The target was the PH domain of rat kinesin-like protein KIF1B.

Target sequence: VVSKKGYLHFKEPLSSNWAKHFVVVRRPYVFIYNSDKDPVERGIINLSTAQVEYSEDQQAMLKTPNTFAVCTKHRGVLLQALNDKDMNDWLYAFNPLLA

Starting antibody Fv, with heavy (HC) and light (LC) chains each numbered sequentially: VH: EVQLVESGGGLVQPGGSLRLSCAASGFDFNLDTMNWVRQAPGKGLEWVGEIRSTYNSYTTHYAESVKGRFTISRDDSKNSLYLQMNSLKTEDTAVYYCARRQIRDIGEEGGGTRFGPWGQGTTVTVSS VL: DIVMTQTPLSLSVTPGQPASISCKSSQSLVDPDGRTYLNWVLQKPGQSPQRLIYEVSNRDSGVPDRFSGSGSGTDFTLKISRVEAEDVGVYYCMQTYDYPTFGQGTKLEIK

A model of the two together, with the target as the first chain:
């Protein structure tokens, strides 16, 4: 069952750039694609071992609103939603206890 | 250890049918896209088709040369991949390999997807 | 479909000498996050294909460092610095950016 799908921006690890990806949440997994027509899964997040983090201090320091982090066993990944409403929907999809 | 073992090859007449199997072990089979690749005698590698995971509704895609005649399926409870071949032609004669398209964690070094390993292959001969 | 073109299709090399294989793709294999989905596969005589290089230049586990890959965008090269007898076989470039496609193969033989 798909909890949410749509586009999110991912912070690239070694640059100031962001990459747009199509994201499909099917708990406990998040599947990452280049677009909604992409036949190739570009990556996965296992939500049973990852932590979703949101920091108001980080928001205040950064000029990137609607940003949250997902910490996988390999590294943290910054994601940016479209707006406040979209942000809350994504946070709930990643972790229903954040609602 | 990741292992893929194909079986079910044999000799079949043109117009006949054959079903190949690929038994998988050593990885989380249900997360990955699985592929069939074939190699005609003395020729190069040719992609046959794929079946995506349950998380993409087991959608399938095929090379044009086999579309409408071949059907890929999978049984995640048995860690098995299948290729149903119908209306076989002499040009379908080949060694058939199964191969994994591994999904990797988005943060993992070395890529988001990696193709391989390959099975040892099973031989299909379509001949009068 | 993304067409992969290899040159040469056949290569005969004296042991200890270098070898170079070229691969061109009909379109860029780079996705938006900077990954390049070009791989090299070796099929030794009588064996199934085996992984050699992934993402242009990364050697798969157990691959000797005499093998190196390079290139960008649409033009790629596999080099063997000193060919050994065990290197004989057919080398394929393949892309996994989309539905997989393969080059025609380059048969490497020892003189």
């Amino acid at each position: 069952v798909v909890s949410k799908k749509g586009y999110l921006h991912f912070k690239e690890p070694l640059s100031s750039n962001w990459a747009k990806h199509f994201v499909v949440v099917r708990r406990p997994y998040v599947f990452i694609y280049n677009s909604d027509k992409d036949p190739v899964e570009r990556g996965i997040i296992n939500l049973s071992t990852a932590q979703v983090e949101y920091s108001e201090d980080q928001q205040a320091m950064l000029k990137t609103p609607n940003t949250f982090a997902v910490c996988t066993k390999h590294r943290g990944v910054l994601l940016q939603a479209l707006n406040d409403k979209d942000m809350n929907d994504w946070l709930y999809a990643f972790n229903p206890l954040l609602a | 250890e990741v292992q893929l073992v194909e079986s079910g090859g044999g000799l079949v007449q043109p117009g006949g049918s054959l079903r190949l199997s690929c038994a998988a072990s050593g990885f989380d089979f249900n997360l990955d896209t699985m592929n069939w690749v074939r190699q005609a005698p003395g020729k190069g590698l040719e992609w046959v088709g794929e079946i995506r995971s349950t998380y993409n509704s087991y959608t399938t895609h095929y090379a044009e040369s086999v579309k409408g005649r071949f059907t890929i399926s999978r049984d995640d409870s048995k860690n098995s991949l299948y290729l149903q071949m119908n209306s076989l032609k002499t040009e379908d004669t080949a060694v058939y390999y199964c191969a994994r398209r591994q999904i990797r964690d988005i943060g993992e070094e070395g890529g988001g997807t990696r193709f391989g390993p390959w099975g040892q292959g099973t031989t299909v001969t379509v001949s009068s | 479909d993304i067409v992969m073109t290899q040159t040469p299709l056949s290569l005969s090399v004296t042991p200890g000498q270098p070898a170079s294989i070229s691969c061109k793709s009909s379109q860029s294999l780079v996705d938006p996050d900077g990954r390049t989905y070009l791989n090299w596969v070796l099929q030794k005589p009588g064996q199934s294909p085996q992984r050699l290089i992934y993402e242009v230049s990364n050697r798969d586990s157990g691959v000797p460092d005499r093998f190196s890959g390079s290139g960008s965008g649409t033009d790629f090269t596999l080099k063997i610095s000193r060919v050994e007898a065990e290197d004989v076989g057919v080398y394929y470039c393949m892309q996994t950016y989309d539905y997989p496609t393969f080059g025609q193969g380059t048969k490497l033989e020892i003189k």

However plausible, the structures and binding effects described here were computed, not measured.

The first candidate combined HC p.Arg104Glu and p.Gly112Arg. Arg104 had formed a backbone-to-backbone hydrogen bond with target Ile44, and Gly112 had grazed target Arg42. The prediction was that the binder might well bind less avidly. No reliable pose emerged to implicate either substitution, and the starting design remained the running best.

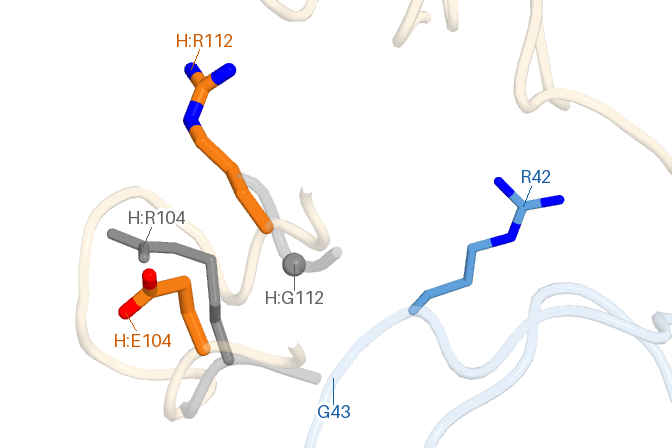
HC p.Gly112Arg and p.Arg104Glu, old side chains gray and new ones orange, with target Arg42 and Gly43 in blue. The close-ups each come from a single predicted structure, whose polar contacts are dashed; the discussion ignores those that don't recur across predictions.

HC p.Tyr55Leu came with HC p.Asp105Phe. Tyr55 had rested against target Arg26, Tyr29 and Phe31, while Asp105 had hydrogen-bonded to target Thr72 and touched His74. Once both were replaced, the expected grip was far looser. The pose was uncertain, but leucine may have covered that aromatic patch poorly.

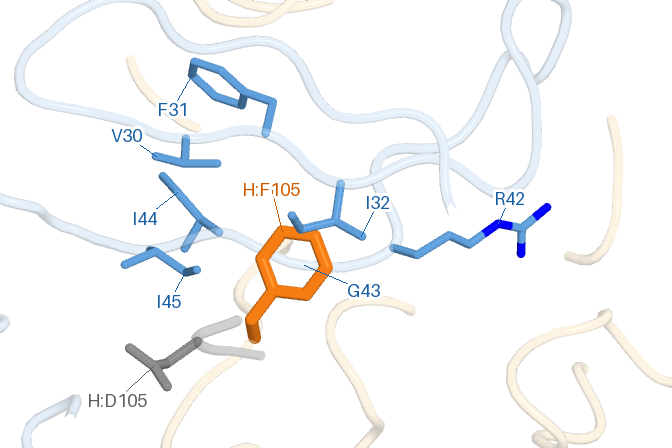
HC p.Asp105Phe, overlaid on the earlier pose, with target Phe31, Ile32, Ile44 and Ile45.

HC p.Asp105Ser replaced the same aspartate, alongside LC p.Asp98Tyr, where Asp98 had skimmed target Pro39 and Val40. The model suggested higher affinity, and both were kept. Tyr98 lay against Pro39, while Ser105 only brushed target Ile44. HC Ile106 gained target Gly43 and Val77, and LC Asp33 stopped packing against target His21. Aromatic rings stack well on proline, although either substitution could have supplied the gain.

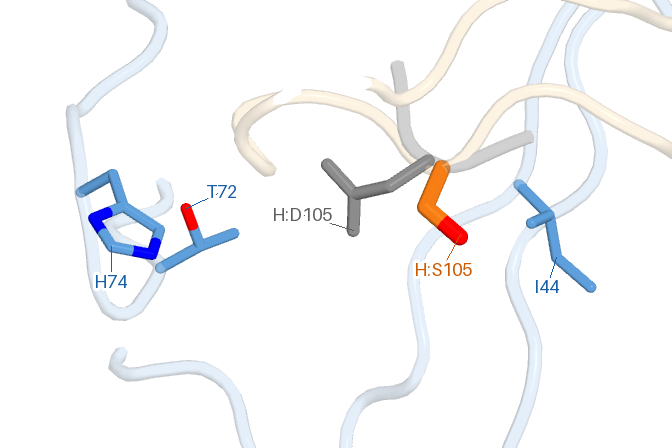
HC p.Asp105Ser with target Ile44, Thr72 and His74.

LC p.Tyr98Asp and p.Tyr99Asp exchanged two rings that had both contacted target Pro39. In the model, this candidate appeared to bind far less tightly. It had no dependable pose; plausibly, the carboxylates sacrificed ring packing and were repelled by target Asp38 and Glu41.

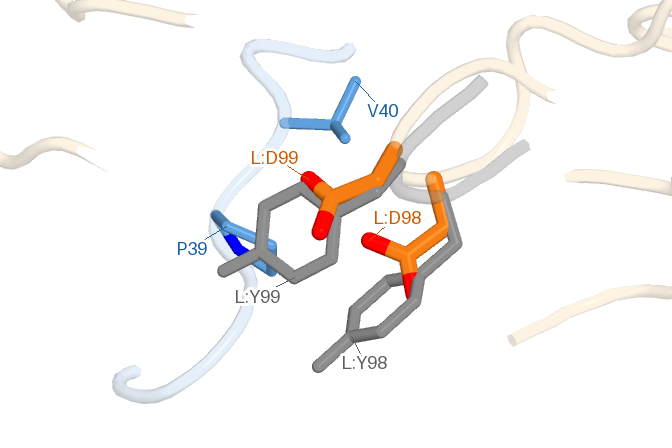
LC p.Tyr98Asp and p.Tyr99Asp, overlaid on the earlier pose, with target Pro39 and Val40.

HC p.Arg104Leu and LC p.Tyr99Ala changed the arginine bonded to target Ile44 and a tyrosine on target Pro39. Binding was predicted to be much looser than for the running best. No placement was trustworthy. Alanine probably could not replace the ring's broad surface, though losing the arginine may also have mattered.

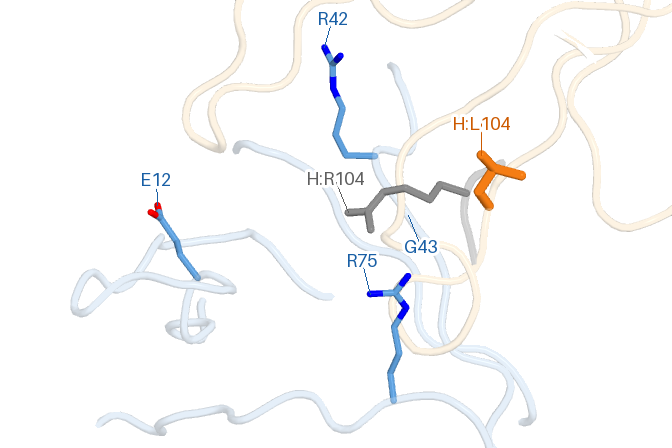
HC p.Arg104Leu with target Glu12, Arg42, Gly43 and Arg75.

LC p.Asp33Ser changed an aspartate that had sat near target Glu12. This candidate was a keeper, predicted to bind better. Ser33 made only glancing contact with target Ala19 and His21, so the benefit likely came from relieving repulsion between two negative charges.

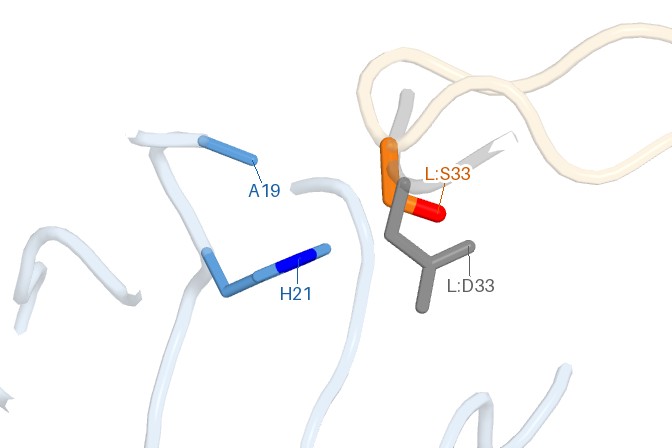
LC p.Asp33Ser with target Ala19 and His21.

HC p.Leu31Gly was paired with HC p.Gly107Glu. Leu31 had leaned on target Tyr29 and Ile44, and Gly107 had scarcely reached target Thr72, His74 and Arg75. By prediction, the binder might well bind far less avidly. The pose was unresolved, leaving lost hydrophobic contact and a poorly accommodated charge as possible causes.

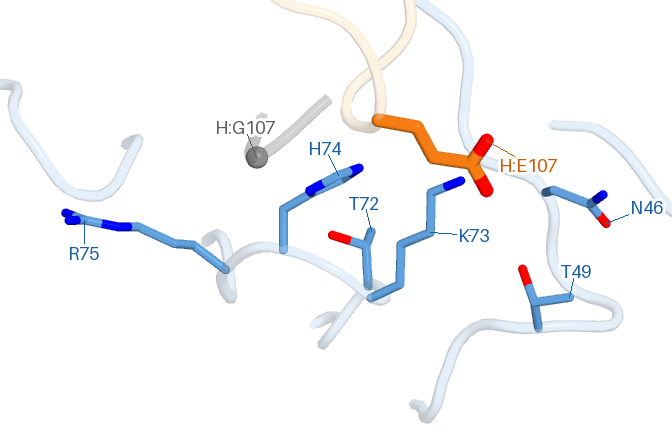
HC p.Gly107Glu, overlaid on the earlier pose, with target Asn46, Thr49, Thr72, His74 and Arg75.

HC p.Arg104Tyr was tried alone. In the running best, Arg104 had a salt bridge to target Glu12 besides its backbone bond to Ile44. Once this substitution was made, the computed grip was far looser. Tyr104 found no stable contact, and HC Leu31 and Ile106 lost some packing, suggesting that the rigid ring disturbed the fit beyond its own position.

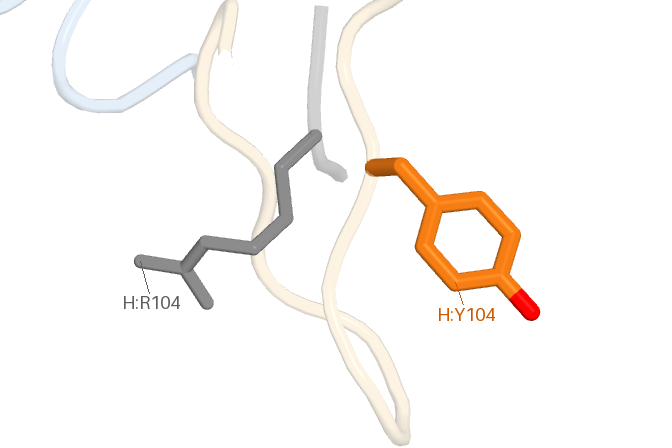
HC p.Arg104Tyr, with the old binder overlaid on the new pose and no target residue near enough to draw.

HC p.Gly107Ser and LC p.Tyr99Phe altered the glycine near target Thr72 and a ring on target Pro39. The model suggested much lower affinity. Yet the Ser107 backbone bonded to Thr72, and Phe99 still met Pro39. HC Leu31 lost target Ile44, and HC Ile106 traded target Gly43 for Phe10. These modest shifts did not explain so large a drop.

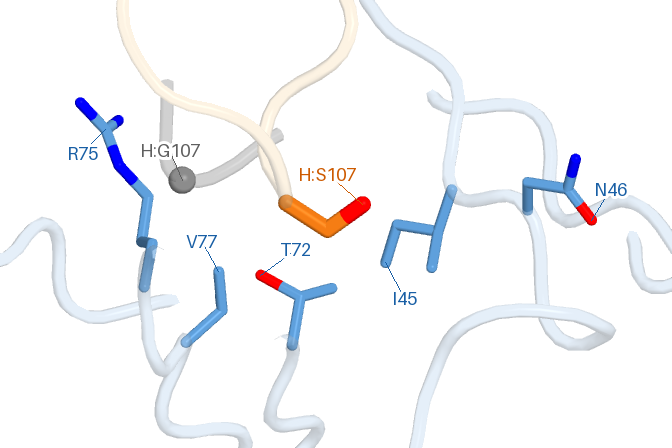
HC p.Gly107Ser with target Ile45, Asn46, Thr72, Arg75 and Val77.

HC p.Gly107Leu changed that glycine again, together with HC p.Glu109Pro, where Glu109 had grazed target Arg75. The modelled binder appeared to bind more tightly and became the running best. Leu107 nestled among target Ile45, Val70, Cys71, Thr72, Arg75, Gly76 and Val77, with a backbone bond to Thr72, while Pro109 met target His74. Filling this partly hydrophobic site, perhaps helped by proline stiffening the loop, seemingly outweighed HC Arg104 losing its salt bridge and backbone bond.

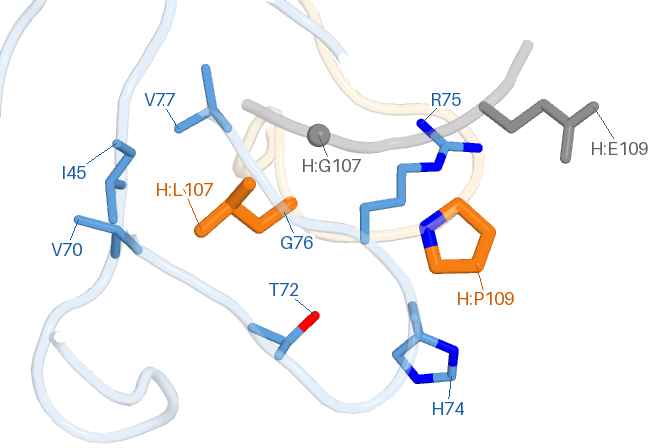
HC p.Gly107Leu and p.Glu109Pro with target Ile45, Val70, Thr72, His74 and Val77.

LC p.Asp31Ile came with LC p.Tyr98Trp. Asp31 had lightly touched target Asn34 and Arg42, and Tyr98 had lain on target Pro39. Computed binding was far looser than for the running best. Without a credible pose, crowding by the larger indole and loss of a polar side chain remained guesses.

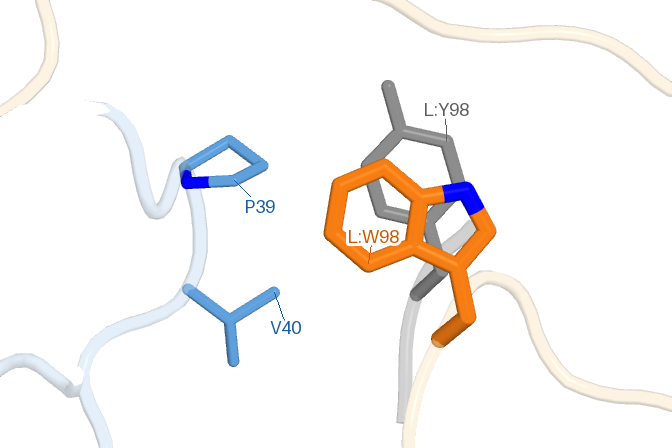
LC p.Tyr98Trp with target Pro39 and Val40.

HC p.Ser57Asp and p.Ser105Asp replaced one serine at the edge of target Arg26 and another bonded to the backbone of target Ile44. The pair was kept, with better predicted binding. Asp57 still only skirted Arg26, and the restored Asp105 brushed target Ile44, Ile45 and Asn46, while HC Thr33 and Thr54 lost hydrogen bonds. Direct contacts did not account for the gain, though longer-range attraction between Asp57 and Arg26 might have contributed.

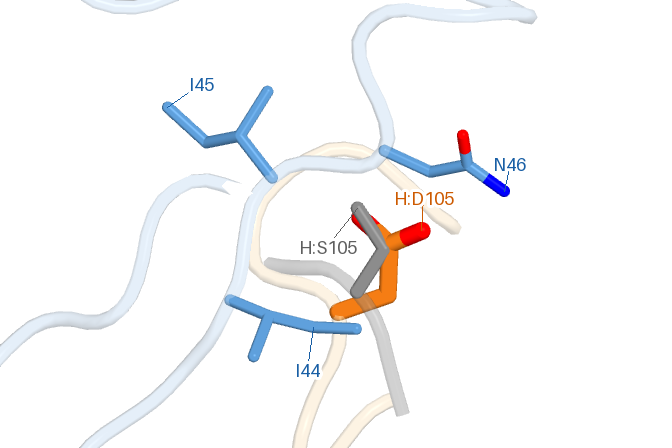
HC p.Ser105Asp with target Ile44, Ile45 and Asn46.

HC p.Arg104Tyr was next combined with HC p.Leu107Ile. Arg104 had regained its backbone bond to target Ile44, and Leu107 had occupied the site around target Val70. The model indicated that this binder might well bind far less avidly. Tyr104 retained the bond, while Ile107 kept most of the packing but lost target Cys71 and the hydrogen bond to Thr72. Branching nearer the backbone may have fitted poorly, but the tyrosine had already been costly alone.

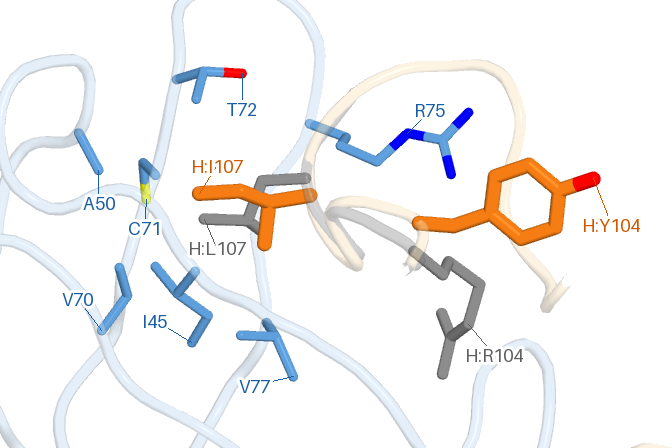
HC p.Leu107Ile and p.Arg104Tyr with target Ile45, Val70, Cys71, Thr72 and Val77.

HC p.Pro109Gln replaced the proline lying against target His74. Once it was made, the expected grip was about as tight as that of the running best, so proline stayed. Gln109 hardly reached target Arg75, but HC Glu108 picked up target Thr72 and Arg75, and HC Asp105 settled against target Ile44, possibly compensating.

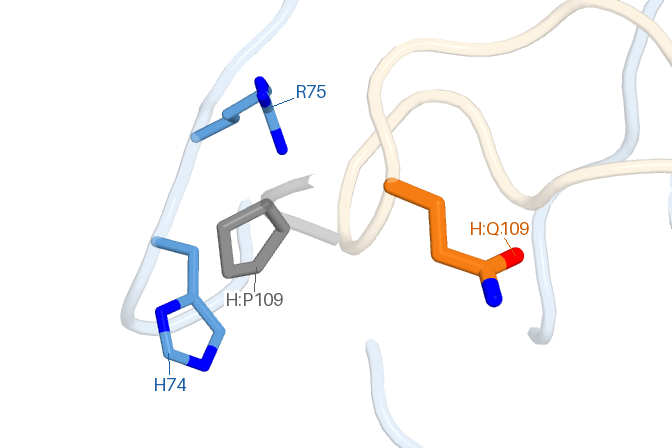
HC p.Pro109Gln with target His74 and Arg75.

HC p.Asp105Leu and p.Pro109Asp changed the aspartate beside target Ile44 and the proline on target His74. The model suggested lower affinity than before. Even so, Leu105 packed against Ile44, and Asp109 kept His74 while forming a salt bridge with target Arg75. HC Asn56 lost its hydrogen bond to target Glu41, which, with the cost of stripping water from the new charge, may have outweighed the added contacts.

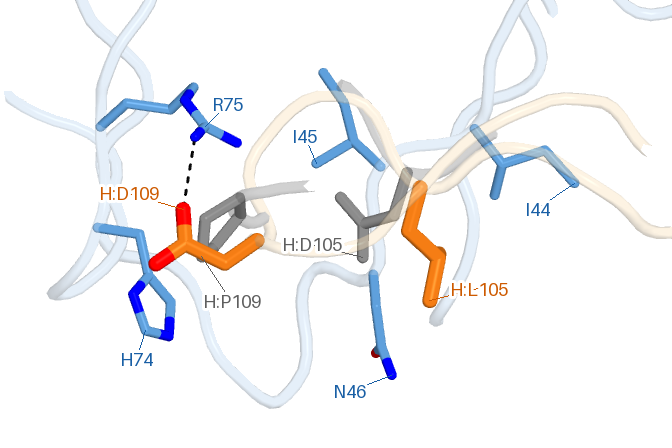
HC p.Asp105Leu and p.Pro109Asp with target Ile44, Ile45, Asn46, His74 and Arg75.

LC p.Pro32Asn exchanged a proline that had rested on target Asn34. In the prediction, the binder appeared to bind about as tightly, and the running best stood. Asn32 hydrogen-bonded to the target backbone at Lys20 and Asn34, but such bonds may simply have replaced bonds to water.

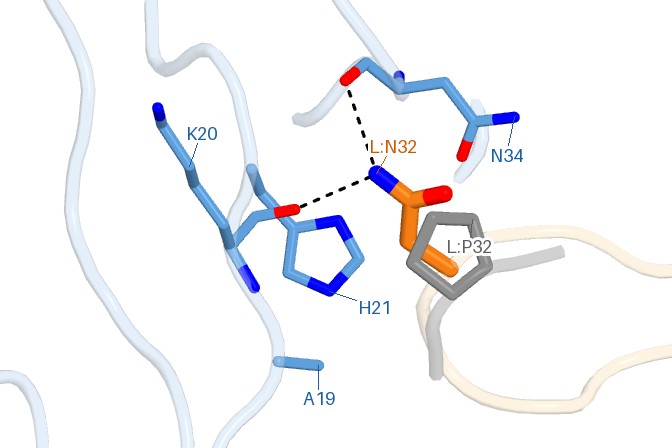
LC p.Pro32Asn with target Ala19, Lys20, His21 and Asn34.

LC p.Pro32Ile put a branched hydrocarbon in the same spot beside target Asn34. Predicted binding was on par with the running best, so it was not carried forward. The isoleucine touched target His21 as well as Asn34, suggesting a tolerant position where extra contact earned little.

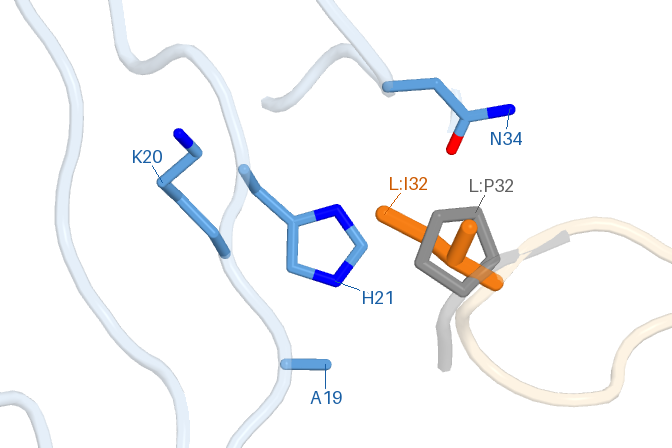
LC p.Pro32Ile with target Ala19, Lys20, His21 and Asn34.

The best design overall carried HC p.Ser57Asp, p.Gly107Leu and p.Glu109Pro with LC p.Asp33Ser and p.Asp98Tyr. It had a confidently modelled interface and was predicted to bind far better than the start.

Final sequence: VH: EVQLVESGGGLVQPGGSLRLSCAASGFDFNLDTMNWVRQAPGKGLEWVGEIRSTYNDYTTHYAESVKGRFTISRDDSKNSLYLQMNSLKTEDTAVYYCARRQIRDILEPGGGTRFGPWGQGTTVTVSS VL: DIVMTQTPLSLSVTPGQPASISCKSSQSLVDPSGRTYLNWVLQKPGQSPQRLIYEVSNRDSGVPDRFSGSGSGTDFTLKISRVEAEDVGVYYCMQTYYYPTFGQGTKLEIK

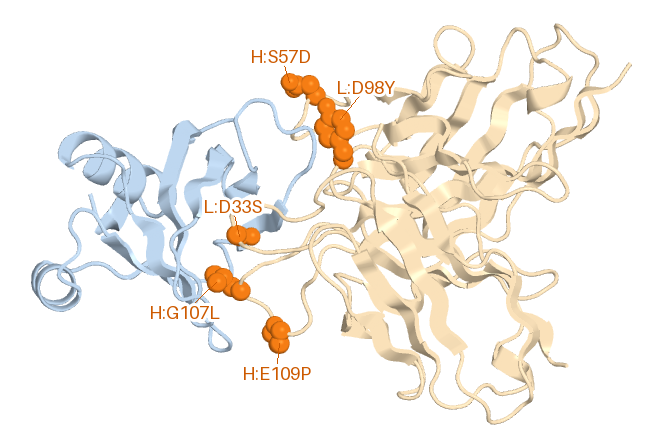
The final complex, with the target pale blue, the binder pale orange and side chains that differ from the start as orange spheres.

The predictions favored a third HC binding loop that paired its backbone with target Ile44 through Arg104 and Ile106 and presented aliphatic side chains: Ile103 against target Ile44, Ile106 against target Phe10, Ile32 and Ile45, and Leu107 beside target Val70 and Val77. Tyrosines surrounded this core, with HC Tyr55 and nearby Leu31 on target Tyr29 and Phe31, LC Tyr37 and Tyr97 on target Arg42, and LC Tyr98 and Tyr99 on target Pro39. HC Arg52 and Asn56 gave target Glu41 a countercharge and a hydrogen bond.

A small neutral residue was preferred to an acid at LC 33, near target Glu12, while LC 32 accepted asparagine or isoleucine and HC 109 accepted glutamine. The clearest thing to avoid was tyrosine in place of HC Arg104. Every other candidate that replaced this arginine, HC Leu31, Tyr55 or Leu107, or LC Tyr98 or Tyr99 also had weaker predicted binding, though always with a second substitution that could have shared the blame.